The binder, a nanobody, covered the end of a helix and the loop that follows it on an XRE family transcriptional regulator from the Rhizobium/Agrobacterium group. This surface combines charged side chains with small alanines and exposed backbone.

Target sequence: MSKSLSSAEHEQLIRMITRKRHAAGYTQEYVSKAIGQHQSYMAKLETGQRRLDVVEYIAISKVIGFDPAAELQVLATQFDLASFRG

Starting nanobody: QVQLQESGGGLVQPGGSLRLSCAASGSISRILAMGWYRQAPGKQREPVAISNDEGILRYAEPVKGRFTISRDNAQNKVYLQMNSLKPEDTAVYYCWLGEEGSDEFSWGQGTQVTVSS

Predicted complex (target, then binder):
Amino acid sequence: MSKSLSSAEHEQLIRMITRKRHAAGYTQEYVSKAIGQHQSYMAKLETGQRRLDVVEYIAISKVIGFDPAAELQVLATQFDLASFRG
Amino acid sequence: QVQLQESGGGLVQPGGSLRLSCAASGSISRILAMGWYRQAPGKQREPVAISNDEGILRYAEPVKGRFTISRDNAQNKVYLQMNSLKPEDTAVYYCWLGEEGSDEFSWGQGTQVTVSS
């Protein structure tokens, strides 16, 4: 059983990725295809319809052009375990 | 809602110049990037130029040295100066805007640029 997809913490991860994609000027379709996924992949991810594993996260960071470790550290600092568990 | 209005398109001879303008209006939060895409008949929409909130300007290879993007942040406008125009530049040019809190770009309706003798 997983609660991550509906959590505020998942939303923060996705919001950061969306911000980075916009700042880089890439469409959702472009990023999806660049990482070898179906053209709807980023749209589903960014609307909270799909989980994101760590390998996918790294791949997205390479296409968009951000430091995945630095951004993950920011997210980890803000992570609220009690909120996540519900 | 953000609304984008392009202007400045038209018919021009090869070697000529045009300046496109785009004004963003409505309820606008933090702008992360603005820029231009274009779409020629039967082709996919492609990036032309971007100006982001870090001050980075980027251009597609076919337009480097000929096109210049600039912004008026106070009025939420973006411009595209197009010099040395070629028939290959014929397309509908779309202004776009990426804002914080949205998962999709906002797009204008487009302005036609036709380069023909």
């Amino acid at each position: 059983m997983s609660k991550s997809l509906s959590s505020a913490e998942h939303e923060q991860l996705i919001r950061m990725i969306t911000r980075k994609r916009h700042a880089a000027g890439y469409t959702q379709e472009y990023v999806s295809k660049a990482i070898g996924q179906h053209q709807s992949y980023m749209a589903k991810l960014e609307t909270g319809q799909r989980r994101l594993d760590v390998v996918e996260y790294i791949a997205i960071s390479k296409v968009i052009g951000f430091d995945p470790a630095a951004e993950l550290q920011v997210l980890a600092t803000q992570f609220d375990l009690a909120s996540f568990r519900g | 809602q953000v609304q984008l209005q392009e202007s400045g398109g038209g018919l021009v001879q090869p070697g000529g110049s045009l300046r496109l303008s785009c004004a963003a209006s409505g309820s606008i939060s933090r702008i992360l990037a603005m820029g231009w895409y274009r779409q020629a008949p039967g082709k996919q929409r492609e990036p032309v130029a971007i100006s982001n909130d870090e001050g980075i300007l980027r251009y597609a290879e076919p337009v480097k040295g000929r096109f210049t993007i600039s912004r008026d942040n106070a009025q939420n406008k973006v411009y595209l100066q197009m010099n040395s125009l070629k028939p290959e530049d014929t397309a509908v040019y779309y202004c776009w805007l990426g804002e914080e809190g949205s998962d999709e770009f906002s797009w204008g309706q487009g302005t036609q640029v036709t380069v023909s003798s």

Numbering runs sequentially along each chain rather than by an antibody scheme. All structures and binding outcomes here were estimated by computation, and none has been measured. Each variant was built on and compared with the best design so far, initially the starting nanobody, and its substitutions were dropped unless it took that place.

## Position 33

The first substitution was A to R at position 33 in CDR1, where alanine rested against target A23. It was predicted to destabilize the complex. The variant could not be placed reliably, perhaps because long, charged arginine did not fit where a methyl group had.

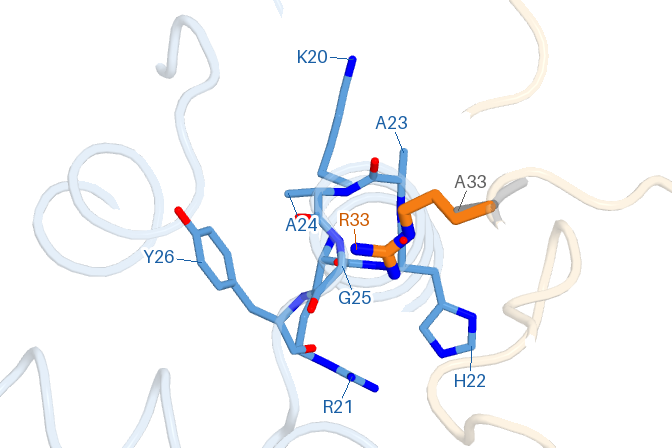
A to R at position 33, overlaid on the earlier pose near target A23 and A24, with the old side chain gray, the new one orange and the target blue. These views use one predicted model apiece and draw its polar contacts as dashes; a bond that most other predictions lack is treated as absent in the text.

## Position 30

R to N at position 30 replaced a CDR1 residue with no consistent target contact. Computed binding stayed about level. Asparagine made no lasting contact either, suggesting that this position lay outside the interface.

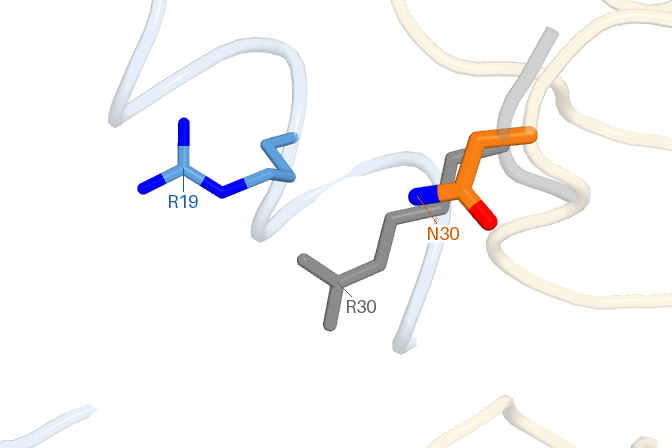
R to N at position 30, with target R19.

## Positions 30 and 105

R to E at position 30 was combined with F to D at position 105, whose CDR3 ring lay across target H22, G25, Y26 and T27. The pair came out behind in the prediction, with no dependable binding geometry. Exchanging a broad nonpolar ring for a small charge was the likelier cause, although neither substitution was tested alone.

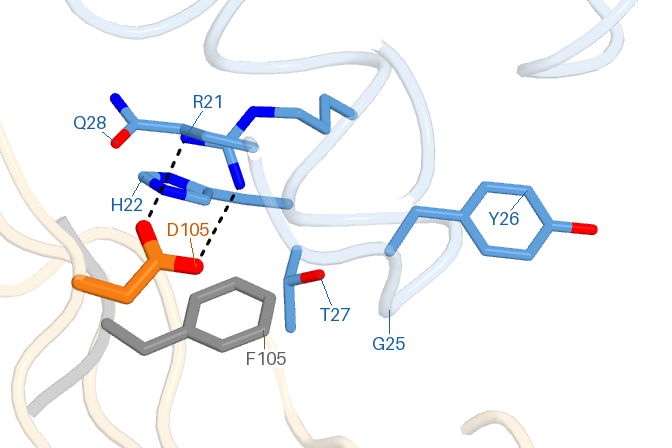
F to D at position 105, with target H22, G25, Y26 and T27.

## Positions 98 and 103

This CDR3 variant carried G to N at position 98 and D to Y at position 103. Glycine had grazed target H22, while the aspartate's backbone hydrogen-bonded to target R21 and Q28. Predicted affinity was lower and the pose uncertain. Added bulk at either position could have disturbed the loop.

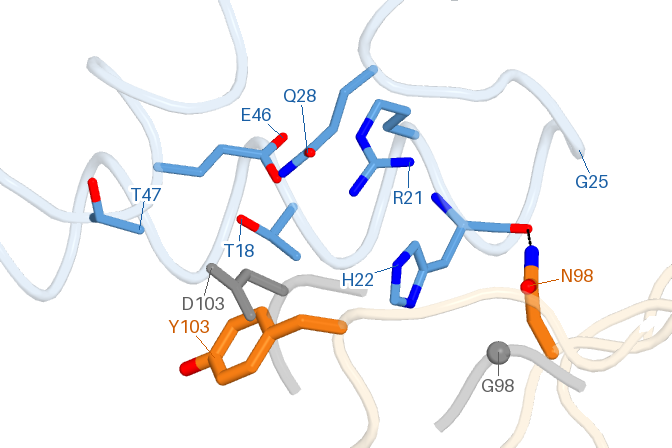
G to N at position 98 and D to Y at position 103, with target R21, H22 and Q28.

## Positions 104 and 105

E to S at position 104, which only brushed target H22, accompanied F to Q at position 105, the ring spanning target H22 and the loop. Computed binding went down. No clear pose emerged; polar, flexible glutamine may have been a poor replacement for the ring, but the serine's share was unknown.

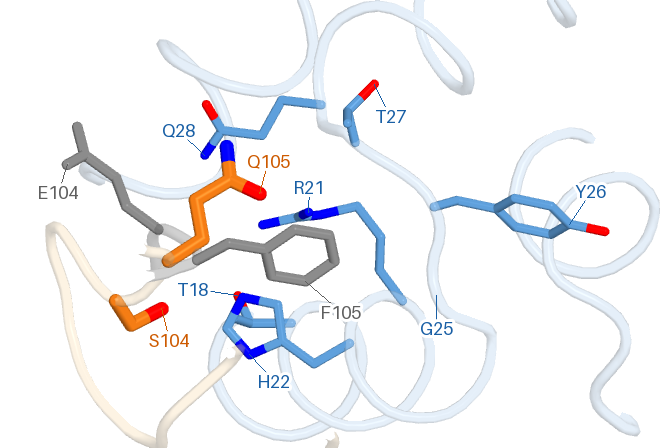
E to S at position 104 and F to Q at position 105, with target H22, G25, Y26 and T27.

## Position 98

G to N at position 98, at the edge of target H22, was next made alone. It was predicted to be harmful and left the placement unresolved. Glycine may have provided room or a backbone shape that asparagine could not. Since this substitution sufficed for a loss, the earlier pairing said little about tyrosine at position 103.

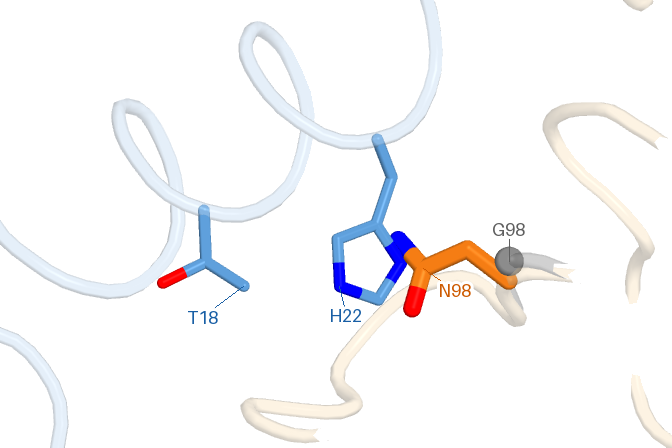
G to N at position 98, overlaid on the earlier pose beside target T18 and H22.

## Positions 50 and 98

I to V at position 50 shortened a CDR2 side chain touching target A24, and G to E at position 98 added a charge beside target H22. The prediction put this variant behind, without a trustworthy pose. Losing the glycine could have explained that, so valine's own effect remained open.

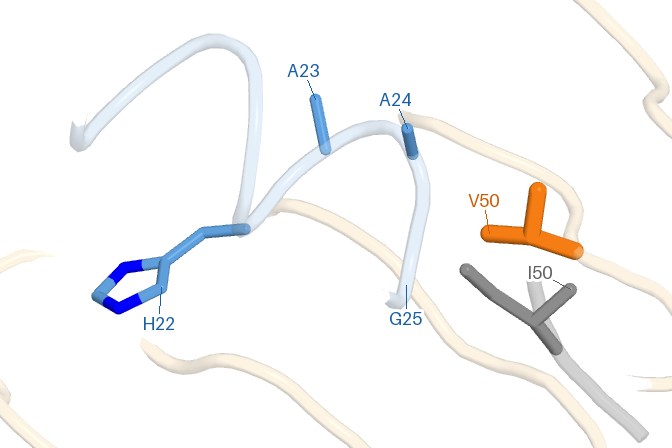
I to V at position 50, with target A23, A24 and G25.

## Position 105

F to Y at position 105 added a hydroxyl to the ring covering target H22, G25, Y26 and T27. Predicted affinity fell. The nanobody had no well-defined placement, suggesting that the site lacked space or a hydrogen-bond partner for the added group.

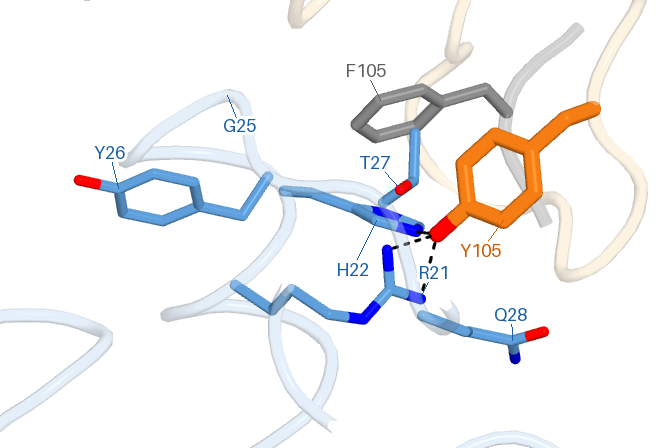
F to Y at position 105, with target H22, G25, Y26 and T27.

## Position 96

W to Y at position 96 altered the CDR3 residue lying against target G25. This was predicted to destabilize the complex, and no reliable pose was found. Glycine leaves its backbone exposed, and tryptophan's wide face probably covered it better than a smaller ring could.

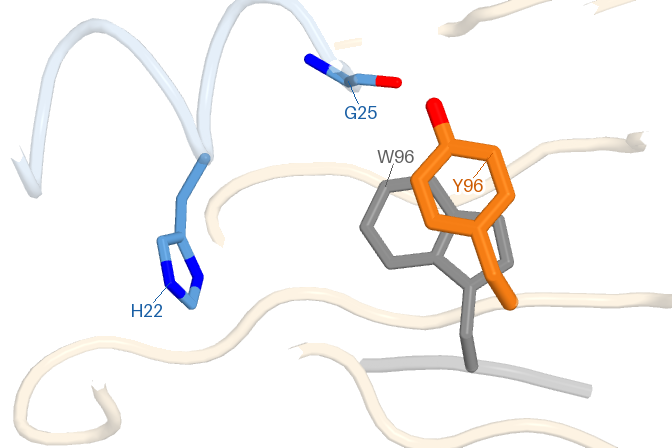
W to Y at position 96, with target H22 and G25.

## Position 98 with aspartate

G to D at position 98 again replaced the glycine that skimmed target H22. Computed binding dropped, leaving the geometry in doubt. Neutral and acidic replacements had now fared alike, pointing to crowding or backbone shape more than charge.

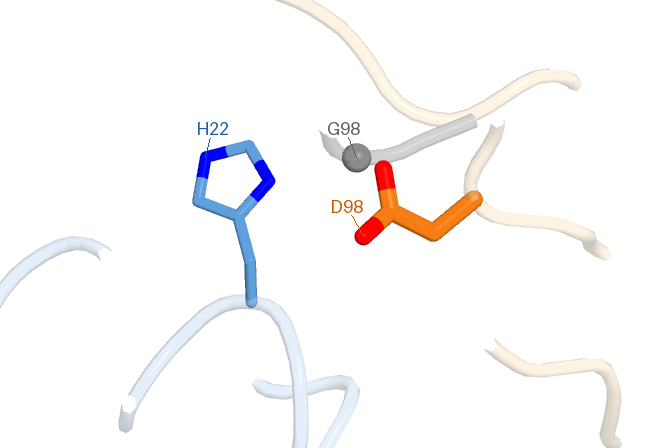
G to D at position 98, with target H22.

## Position 105 with threonine

F to T at position 105 put a short, branched residue in place of the ring over target H22 and the loop. The substitution was predicted to be harmful. The pose could not be settled, plausibly because threonine was too small and polar to cover that surface.

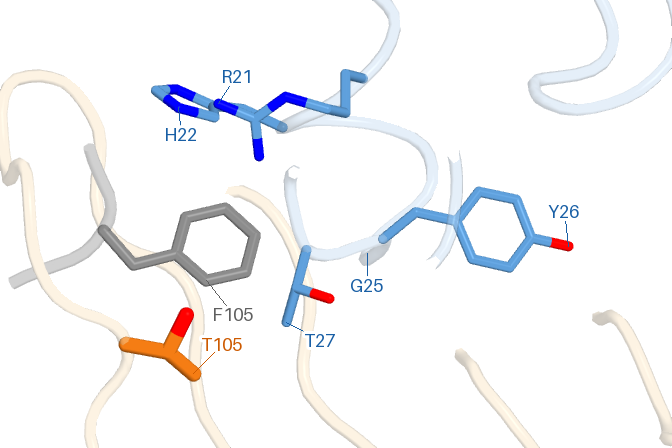
F to T at position 105, with target H22, G25, Y26 and T27.

## Position 32

L to I at position 32 reshaped a CDR1 side chain that leaned on target R19 and H22. The variant came out far ahead in the prediction and became the best design so far. Isoleucine kept those contacts and also reached target A23, while binder D53 and E54 in CDR2 gained salt bridges to target R19. Branching nearer the backbone may have seated the nanobody more snugly on the helix, bringing those acids into range.

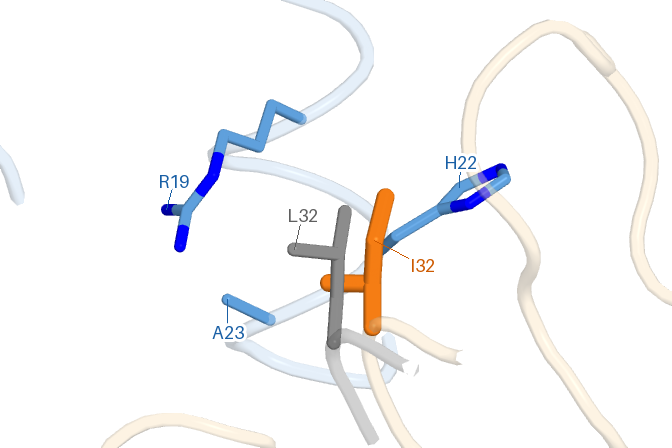
L to I at position 32, with target R19, H22 and A23.

## Position 105 with isoleucine

On that new background, F to I at position 105 removed the ring contacting target H22, G25, Y26 and T27. Predicted affinity was lower. Isoleucine still touched H22 and T27 but missed G25 and Y26, and binder Y37 lost its contact with T27. Binder E54 switched its salt bridge from target R19 to K20, and gains by binder A33 against target A23 and by binder E99's backbone with target H22 did not compensate. Nonpolar character alone apparently could not replace the flat ring.

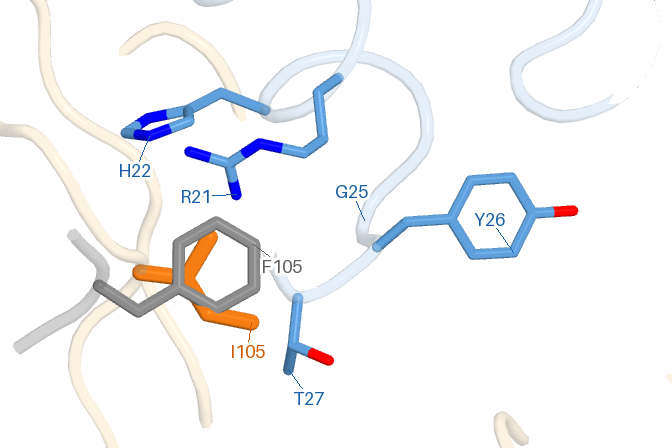
F to I at position 105, with target H22, G25, Y26 and T27.

## Positions 99 and 103

E to R at position 99 came with D to N at position 103. In the best design so far, the glutamate only grazed target H22, and the aspartate's backbone bonded to target R21 and Q28. Computed binding went up, and both substitutions were carried forward.

Arginine likewise only grazed H22. Asparagine's backbone bonded to R21 and H22, while its side chain lay against target E46 and hydrogen-bonded to that residue's backbone. A neutral amide can donate such a bond and avoids repelling glutamate, which may have helped, but neither substitution was isolated.

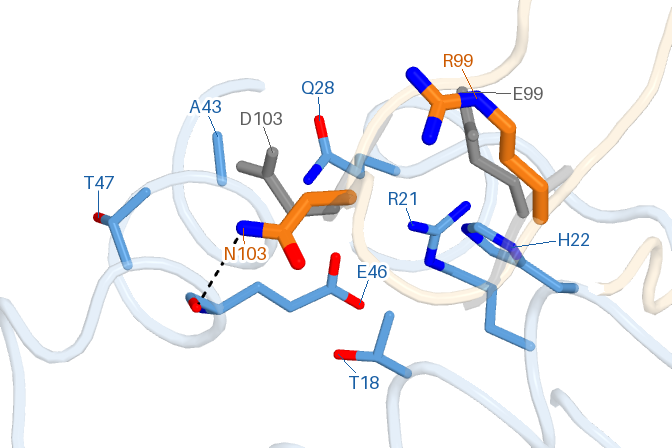
E to R at position 99 and D to N at position 103, with target R21, H22, Q28 and E46.

## Positions 52 and 96

N to L at position 52 was paired with W to H at position 96. The CDR2 asparagine had touched target A23 and hydrogen-bonded to its backbone, and the tryptophan had covered target G25. Predicted affinity was far lower, with no credible pose. Leucine's side chain cannot hydrogen-bond and histidine offers a smaller face, so either or both could have been responsible.

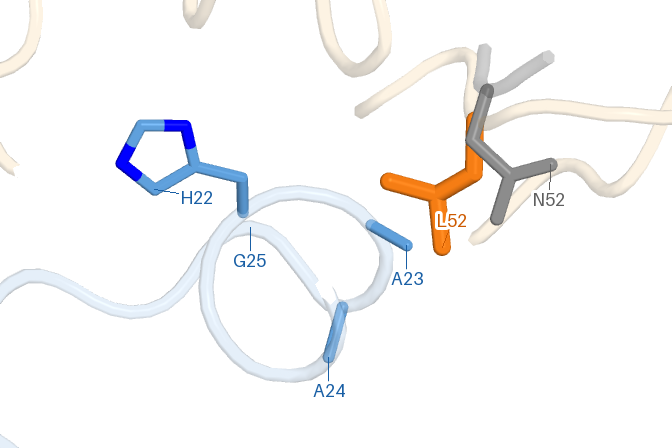
N to L at position 52, overlaid on the earlier pose near target A23 and A24.

## Position 50

I to L at position 50 moved the branch of the side chain resting on target A24. It was predicted to stabilize the complex, giving a new best design so far. Leucine touched the same alanine, so the contacts did not explain the gain; a subtly better fit was possible.

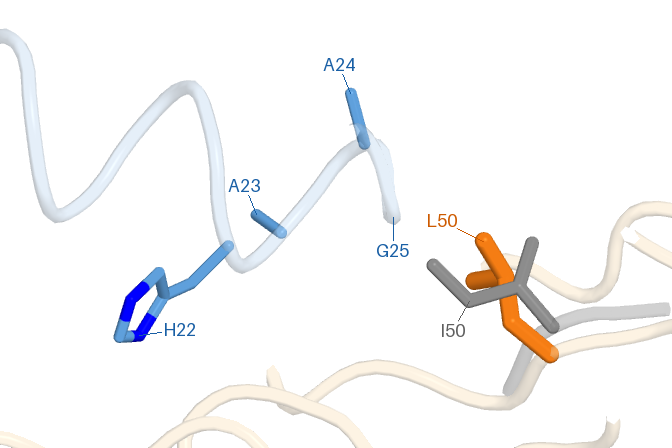
I to L at position 50, with target A23, A24 and G25.

## Position 30 with serine

R to S at position 30 shortened the arginine that had no lasting hold on the target. The substitution was predicted to be harmless but no help, and was not kept. Serine also stayed clear of the interface, consistent with the asparagine result.

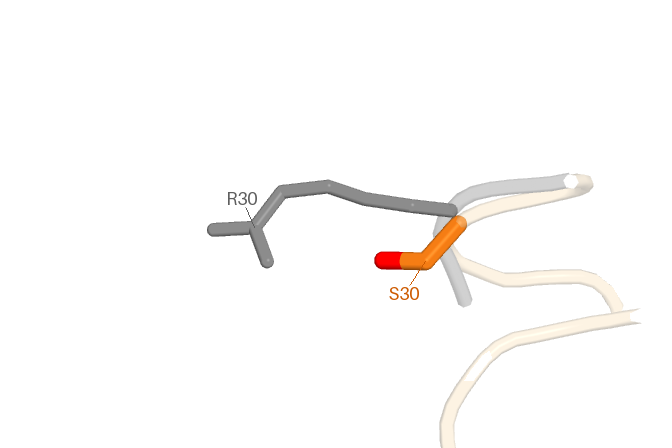
R to S at position 30, with no target residue close enough to be drawn.

## The final design and what the predictions favor

The best design overall carried L to I at position 32, I to L at position 50, E to R at position 99 and D to N at position 103. Its interface was modelled with confidence, and its predicted affinity was far higher than at the start.

Final nanobody: QVQLQESGGGLVQPGGSLRLSCAASGSISRIIAMGWYRQAPGKQREPVALSNDEGILRYAEPVKGRFTISRDNAQNKVYLQMNSLKPEDTAVYYCWLGREGSNEFSWGQGTQVTVSS

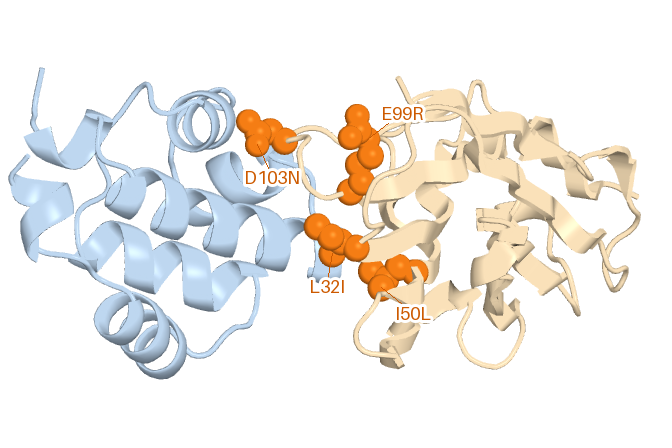
The whole final complex, with the target pale blue, the binder pale orange and side chains that differ from the start as orange spheres.

Along the target helix, the predictions favored closely fitted aliphatic side chains: binder I32 against R19, H22 and A23, and binder L50 against A24. Binder D53 and E54 supplied acidic partners for target R19. Over the target loop, the predictions favored broad aromatics, especially binder F105 across H22 to T27 and W96 on G25, with framework Y37 and W107 touching T27.

Hydrogen bonds completed the modelled interface. Binder N52, Y37 and N103 reached the target backbone at A23, G25 and E46, respectively, and the backbones of binder R99, S102 and N103 engaged target H22. Arginine at 99 and asparagine at 103 were favored only as a pair, while position 30 tolerated asparagine or serine.

The predictions argued against arginine at binder position 33, replacing G98, shrinking W96, and every tested alternative to F105, even tyrosine.